A methionine on a helix of the stefin-C-like protein from Cebidichthys violaceus lay at the centre of the site examined here. Its flexible, nonpolar side chain was accompanied by glutamine and threonines on the helix, and by a neighbouring strand that ran into a loop bearing lysine and arginine. The binder was a nanobody (VHH) of 113 residues, numbered sequentially along the chain and not by an antibody scheme. All structures and all changes in binding described here were computed from predicted interfaces, and none was measured.

Target sequence, possibly one domain of the full protein: MTSQLTSTDLVTMAGAEGWSDTMDANQEIQTICDQEKPQVQTMTGANYVDFKAVKYRNKSVRGGQNLIIKVFVGEDDYIHLSLYEPFDGKVQIRGVKQKRTKEDELTPFPN

Starting nanobody sequence: QVQLQESGGGLVQPGGSLRLSCAASGTLSIYGVYGWYRQAPGKERELVASINGAGGTLYAESVEGRFTISRDNVKNTLYLQMNSLKPEDTAMYYCRDIRTDSWGQGTQVTVSS

Computed backbone of the complex, before any changes:
């Protein structure tokens, strides 16, 4: 709630700080994660046995949406995925952070 | 059989900056995944950062916030901007085409007062 309190945020409406609250992942989010898993493994060098989406946030942008997803990867270990999902194209991985905890907040990745 | 050639290594004081370059002999694939790795004496080679065709990145926790990987698809060159360097960053740095398992020759970075 409080992240959207400044007048500057209101003035920069398009693409502004319109991130959702953290929500429980659903089947749609899990499907996106499963589709992207091979490239995530290439980028991290890991071979994930568990790859379960647990939480996410989204932000509507022109042309699609941005997603940040917390993914359980086993043994109390988590990663965060930053994705762009265009309305009419393939999902793009914009960033991966490894060695996250269950408690780590889903913060937007720096540009 | 893409050939990779690193440059930009050297000796720098703690807190300093260096920019490494990795020139590819051919076109960097829009579907490729490329990375920088490092190996300190007596240690195993470790992933420092990787980048995909869309510009998506991953960083090792030890360098996050200090290092930036990028790619220039016109010059077919990968970069690693290294800021706030620490003695622990001393290593031979290698670039890699991860999908084809192709490596450069390495460039030495030494952080020492």
């Amino acid at each position: 709630m409080t992240s959207q309190l400044t007048s500057t945020d209101l003035v920069t409406m398009a693409g502004a700080e319109g991130w959702s609250d953290t929500m429980d992942a659903n089947q749609e989010i899990q499907t996106i994660c499963d589709q992207e898993k091979p490239q995530v493994q290439t980028m991290t060098g890991a071979n994930y046995v568990d790859f379960k989406a647990v939480k996410y946030r989204n932000k509507s942008v022109r042309g699609g949406q941005n997603l940040i997803i917390k993914v359980f990867v086993g043994e109390d270990d988590y990663i965060h995925l930053s994705l762009y999902e265009p309305f009419d194209g393939k999902v793009q991985i914009r960033g991966v952070k490894q060695k996250r905890t269950k408690e780590d907040e889903l913060t937007p990745f720096p540009n | 059989q893409v050939q990779l050639q690193e440059s930009g290594g050297g000796l720098v004081q703690p807190g300093g900056s260096l920019r490494l370059s990795c020139a590819a002999s051919g076109t960097l694939s829009i579907y490729g995944v490329y990375g920088w790795y490092r190996q300190a004496p007596g240690k195993e080679r470790e992933l420092v950062a990787s980048i995909n065709g869309a510009g998506g990145t991953l960083y090792a926790e030890s360098v996050e916030g200090r290092f930036t990987i990028s790619r220039d698809n016109v010059k077919n060159t990968l970069y690693l901007q290294m800021n706030s360097l620490k003695p622990e960053d001393t290593a031979m740095y290698y670039c890699r085409d991860i999908r084809t398992d192709s490596w450069g020759q390495g460039t030495q970075v030494t952080v020492s007062s």

In the starting model, the methionine, target M43, was met by nanobody V33 from CDR1 and by S50, N52 and L58 from CDR2. The CDR2 loop also ran alongside the target strand, while CDR3 residues I98 and R99 rested against target T42. In the framework, L47 lay against target T44, and E61 and E64 formed salt bridges with target R100 and K97, respectively. Each mutant was built on and compared with the template, meaning the most favorable design up to that point. Substitutions always refer to the nanobody.

The double mutant A54R, G55I was predicted to be severely damaging. In CDR2 of the template, A54 lay against target Q92 and G55 only grazed target R94, whereas the mutant could not be placed reliably on the target. A long cation and a branched side chain may have crowded the loop or altered its turn, but this mutant could not separate their effects.

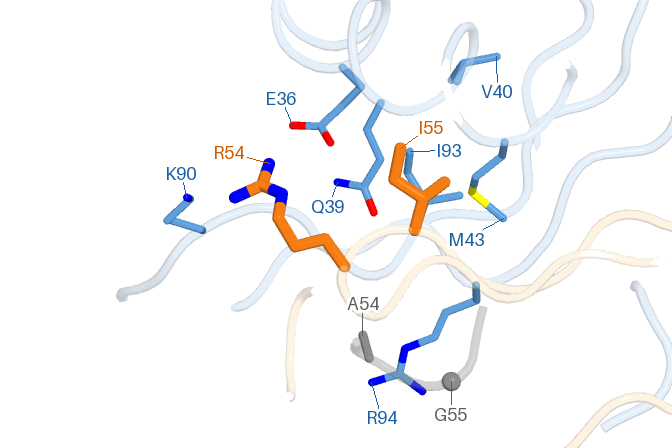
A54R and G55I overlaid on the template pose near target Q39, M43, I93 and R94, with old side chains in gray, new ones in orange and target residues in blue. The close-ups each come from a single predicted structure, whose polar contacts are dashed; the text counts only contacts that most of the models share.

In CDR3, I98K was predicted to be damaging. The isoleucine had made nonpolar contact with target T42, and the lysine kept a contact there while adding hydrogen bonds to the backbone of target T42 and M43. These bonds may not have repaid the cost of drawing a charged amine partly out of water, a reminder that added hydrogen bonds need not improve an interface.

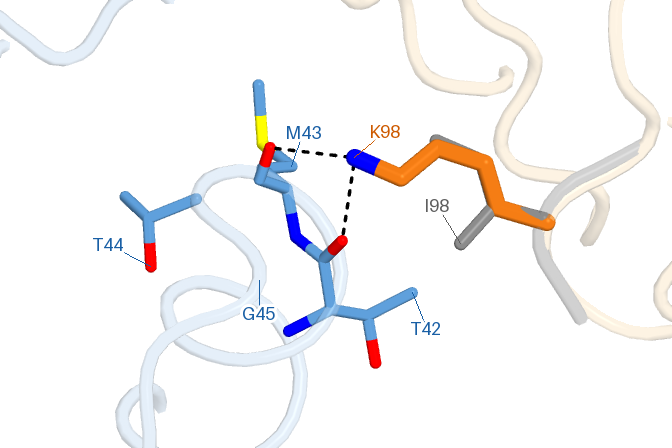
I98K with target T42, M43, T44 and G45.

Taken alone, A54R was predicted to be damaging, though less so than in combination with G55I. Arginine still lay against target Q92, but nanobody N52 lost its contact with target Q39, including a hydrogen bond, and its hydrogen bond to the backbone of target I93. The larger side chain may have shifted the loop, and its positive charge was plausibly a poor match for a region containing target K90 and R94.

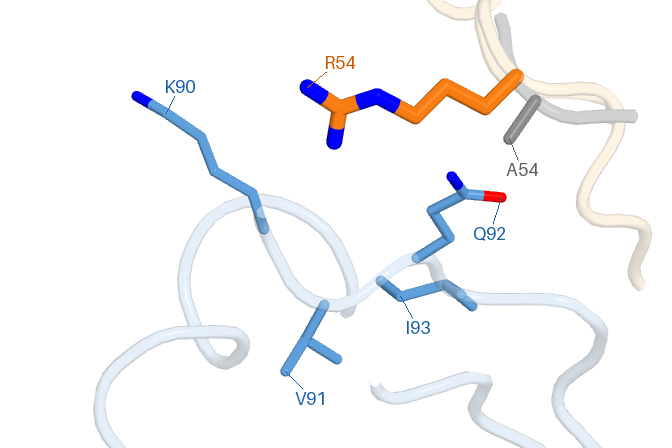
A54R with target K90, V91, Q92 and I93.

Combining N52E with G56N in CDR2 gave a mutant for which the predicted effect was severely damaging. N52 had spanned helix and strand, touching target Q39 and M43 and bonding to the I93 backbone, while G56 lightly brushed target M43 and I93 through G95. No credible binding arrangement emerged for the mutant. Either the new charge or the addition of a side chain at the glycine could have been responsible.

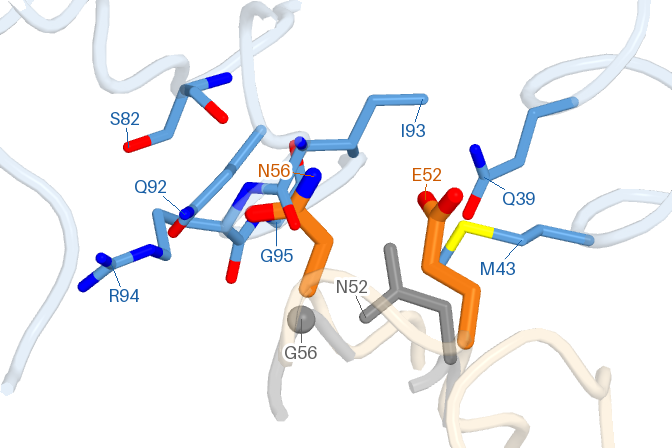
N52E and G56N overlaid on the template pose, with target Q39, M43, I93, R94 and G95.

The substitution A54E was predicted to be advantageous, and this mutant became the template. Glutamate lay against target Q92 just as alanine had, so the contacts did not explain the gain. Since arginine had the opposite effect despite also being larger than alanine, a reasonable inference was that negative charge suited the basic surroundings. The modelled hydrogen bonds of nanobody N52 were absent from this design too, so their loss alone was unlikely to account for the A54R result.

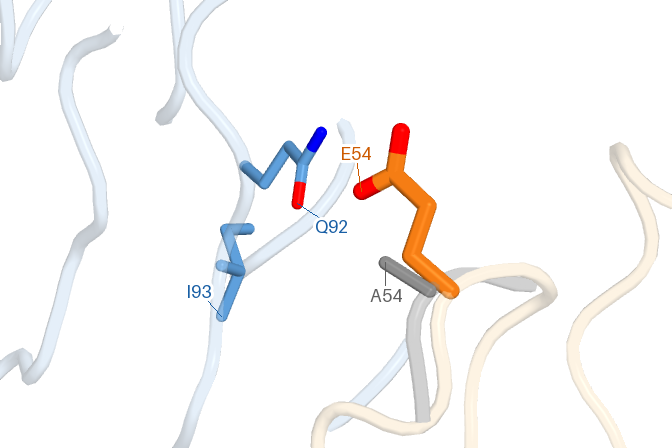
A54E with target Q92 and I93.

On the new template, N52E by itself was predicted to be severely damaging. The asparagine had nestled against target Q39 and M43, and with glutamate in its place the model no longer settled on a dependable complex. This substitution was thus harmful without G56N, perhaps because a longer, charged side chain fitted poorly beside the methionine.

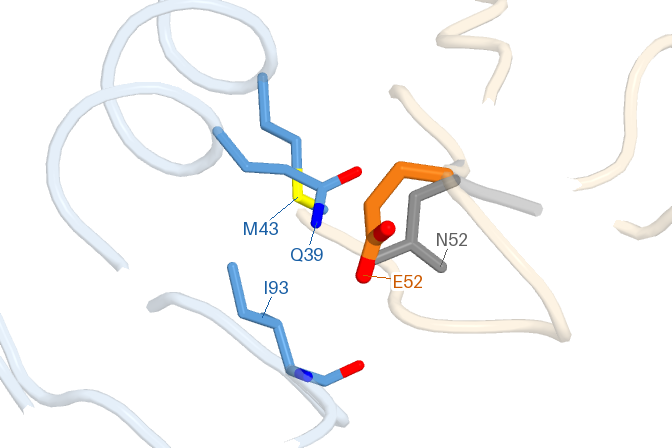
N52E overlaid on the template pose, with target Q39, M43 and I93.

For N52D, the prediction was also a severely damaging change, with no reliable placement to replace the contacts of asparagine with target Q39 and M43. Aspartate is almost the same size as asparagine, so length could not be the whole explanation. Both acids add a charge and lack the hydrogen bond donor of the amide, suggesting that this position needed a neutral polar group.

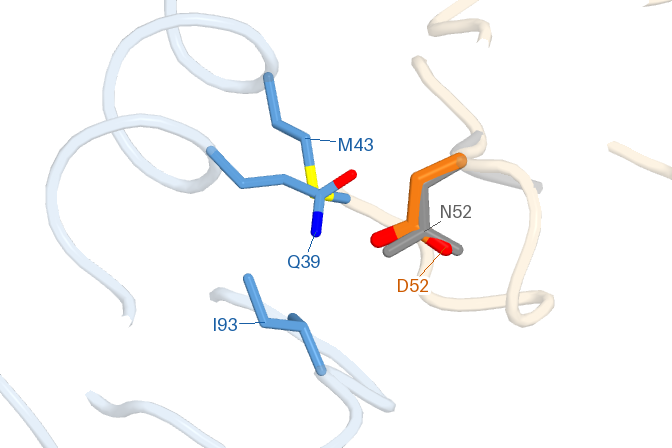
N52D overlaid on the template pose, with target Q39, M43 and I93.

Together, V33W in CDR1 and T57L in CDR2 were predicted to be severely damaging. V33 had sat against target T42 and M43, and the backbone of T57 had hydrogen bonded to that of target R94 and V96. The position of the mutant on the target was uncertain. Tryptophan could well have overfilled the space beside the helix, although a contribution from the leucine could not be excluded.

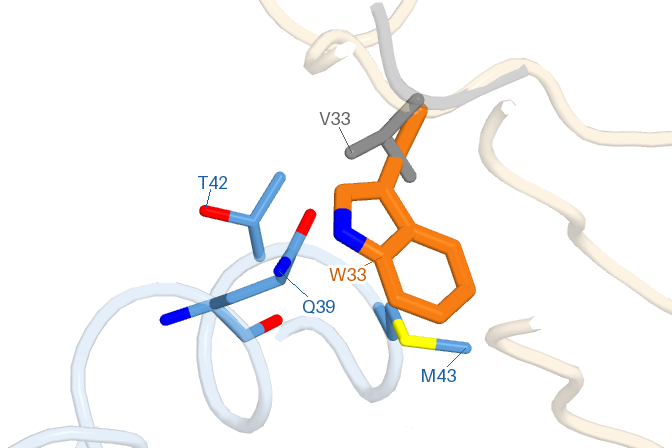
V33W overlaid on the template pose, with target Q39, T42 and M43.

The mutant carrying N52P and E54D was likewise predicted to be severely damaging, and it yielded no trustworthy complex. In the template, these residues touched target Q39 and M43, and target Q92, respectively. Proline removes the side-chain amide and constrains the backbone, whereas aspartate only shortens an existing acid. The proline was therefore the likelier cause, but neither substitution was examined alone.

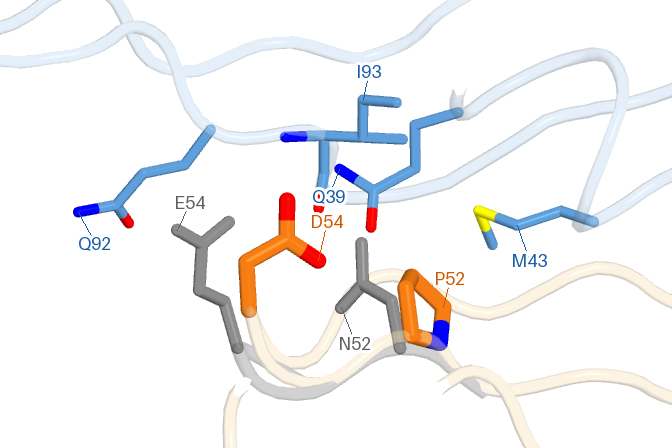
N52P and E54D overlaid on the template pose, with target Q39, M43, Q92 and I93.

Y31D, in CDR1, was predicted to be advantageous and was carried forward with A54E. Neither tyrosine nor aspartate made a persistent contact with the target, so the contacts offered no explanation. An effect on loop shape or on long-range electrostatics was possible.

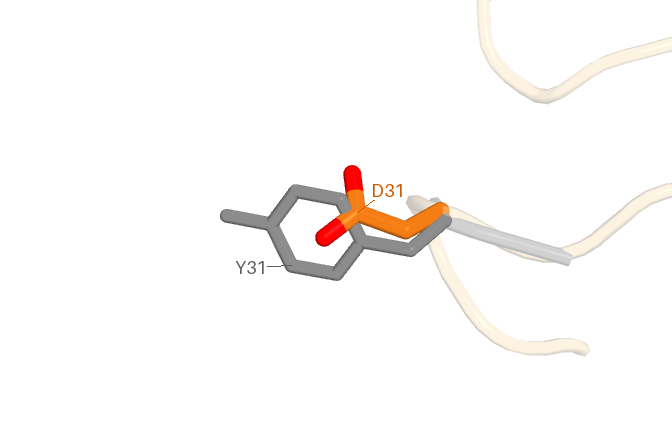
Y31D, with no target residue close enough to be drawn.

Introducing T57K and Y59L into CDR2 was predicted to be advantageous, and both entered the template. K57 retained the backbone hydrogen bonds to target R94 and V96, as might be expected of bonds that do not involve the side chain, and L59, like the tyrosine, only skimmed target V96. In the framework, E64 exchanged its salt bridge with target K97 for one with target R100, which E61 relinquished. The gain could not be assigned to either substitution or to this rearrangement.

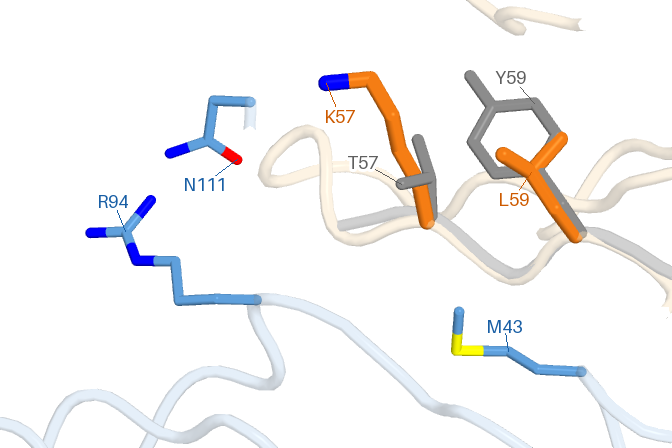
T57K and Y59L with target M43, R94 and N111.

At the base of CDR2, S50N was predicted to be damaging. Serine had both hydrogen bonded to the backbone of target M43 and fitted closely against that residue, and asparagine kept only the bond. Nanobody L47 also lost contact with target T44, while N52 lost its contact with target M43 and a hydrogen bond to target Q39 that had reappeared in the template. Although the salt bridge between nanobody E61 and target R100 returned, the larger side chain seemed to have eased the binder away from the helix.

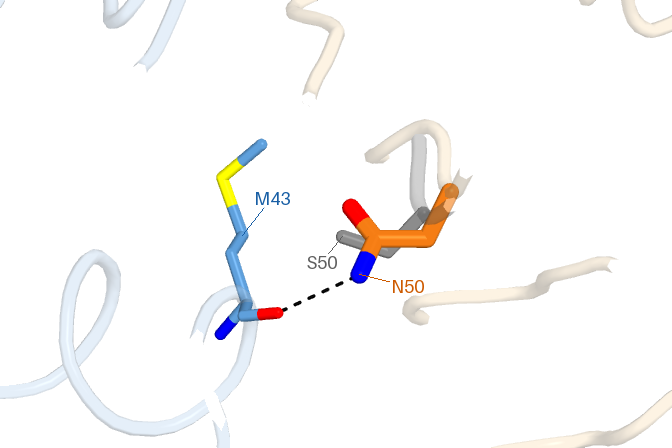
S50N with target M43.

The single substitution G56L was predicted to be severely damaging. Glycine had lain where the helix and strand came together, making only light contact with target M43, I93, R94 and G95, and the leucine mutant could not be positioned with any certainty. Such light contact probably reflected a close backbone approach with no room for a side chain, an interpretation also consistent with the earlier mutant containing G56N.

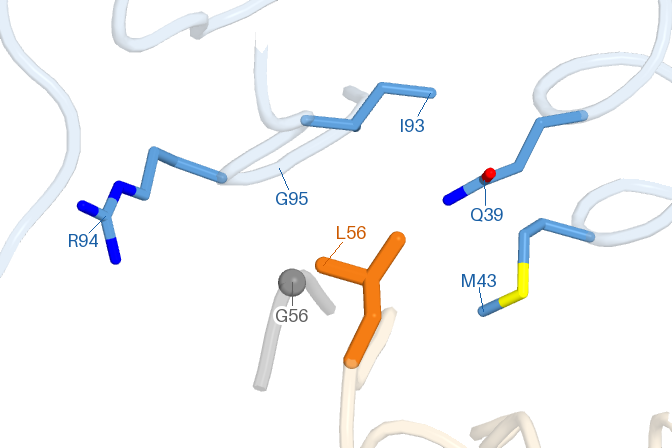
G56L with target Q39, M43, I93, R94 and G95.

Replacing the amide with a guanidinium group in N52R was predicted to be severely damaging. In this template, N52 lay against target Q39 and M43 and hydrogen bonded to Q39 and the I93 backbone, whereas the mutant gave no convincing complex. With either charge now disfavored, the position appeared to call for a compact, neutral side chain able to bridge helix and strand.

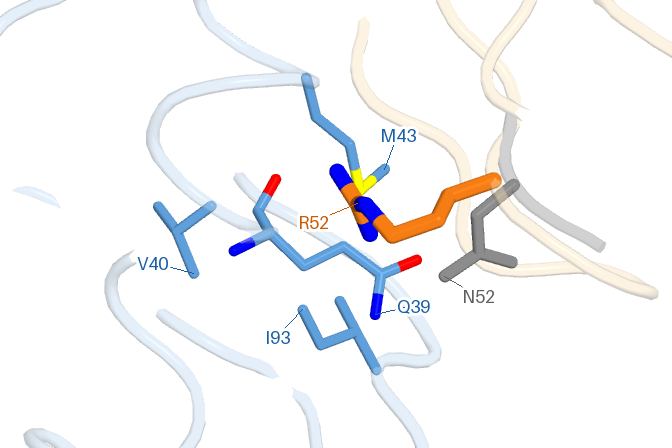
N52R overlaid on the template pose, with target Q39, V40, M43 and I93.

L58S, also in CDR2, was predicted to be advantageous and was adopted into the template. Leucine had touched target M43, T44, V96 and Q98. Serine gave up T44 but stayed against M43 and V96, and its contact with Q98 became a hydrogen bond. A small hydroxyl side chain may have suited this partly polar patch better than hydrophobic bulk did.

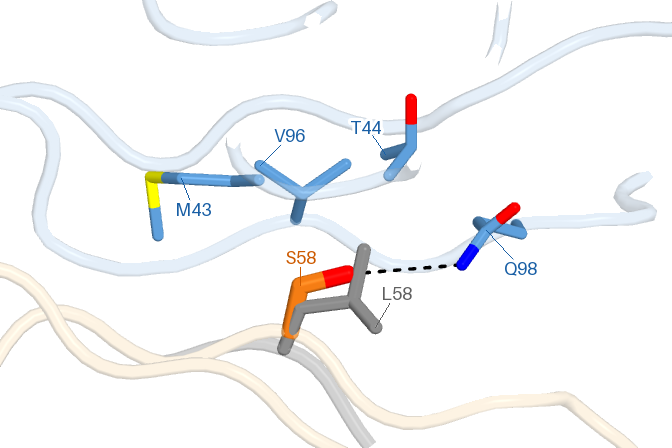
L58S with target M43, T44, V96 and Q98.

The S50R mutant was predicted to be severely damaging. Where serine had fitted against target M43 and bonded to its backbone, arginine left the model without a well-defined complex. Alongside the milder penalty for asparagine, this suggested a tight space in which added bulk was costly, with charge possibly making matters worse.

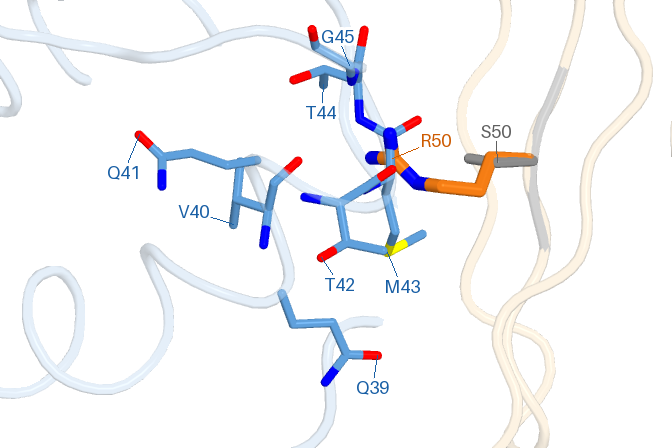
S50R overlaid on the template pose, with target Q39 through G45.

The best design overall carried Y31D, A54E, T57K, L58S and Y59L. Its interface was modelled with confidence, and its predicted binding was greatly improved over that of the starting nanobody.

Final nanobody sequence: QVQLQESGGGLVQPGGSLRLSCAASGTLSIDGVYGWYRQAPGKERELVASINGEGGKSLAESVEGRFTISRDNVKNTLYLQMNSLKPEDTAMYYCRDIRTDSWGQGTQVTVSS

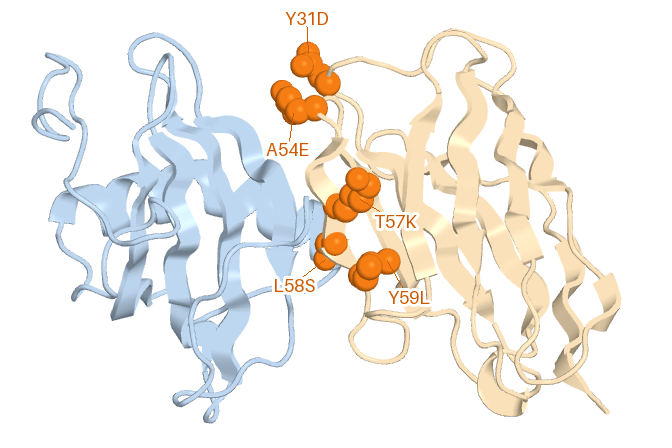
The whole final complex, with the target in pale blue, the nanobody in pale orange and side chains that differ from the start as orange spheres.

The predictions favored a binder that fitted closely around target M43 with compact, uncharged side chains. These were serine at nanobody position 50, bonded to the M43 backbone, asparagine at 52, linking target Q39 to the I93 backbone, and glycine at 56. Nonpolar V33, L47 and I98 completed the contact with target T42 to T44. Along the target strand, the models favored glutamate at nanobody position 54 beside Q92, a backbone hydrogen bond from position 57 to V96, and serine at 58 bonded to Q98. Framework E61 and E64 met target K99 and R100, although neither they nor L47 were varied. Aspartate at 31 and the K57, L59 pair were also favored, for reasons that remained unresolved. The predictions argued against enlarging positions 50 or 56, placing either charge at 52, and introducing arginine at 54 or lysine at 98. Tryptophan at 33, proline at 52 and isoleucine at 55 were also suspect, though each was seen only in a double mutant.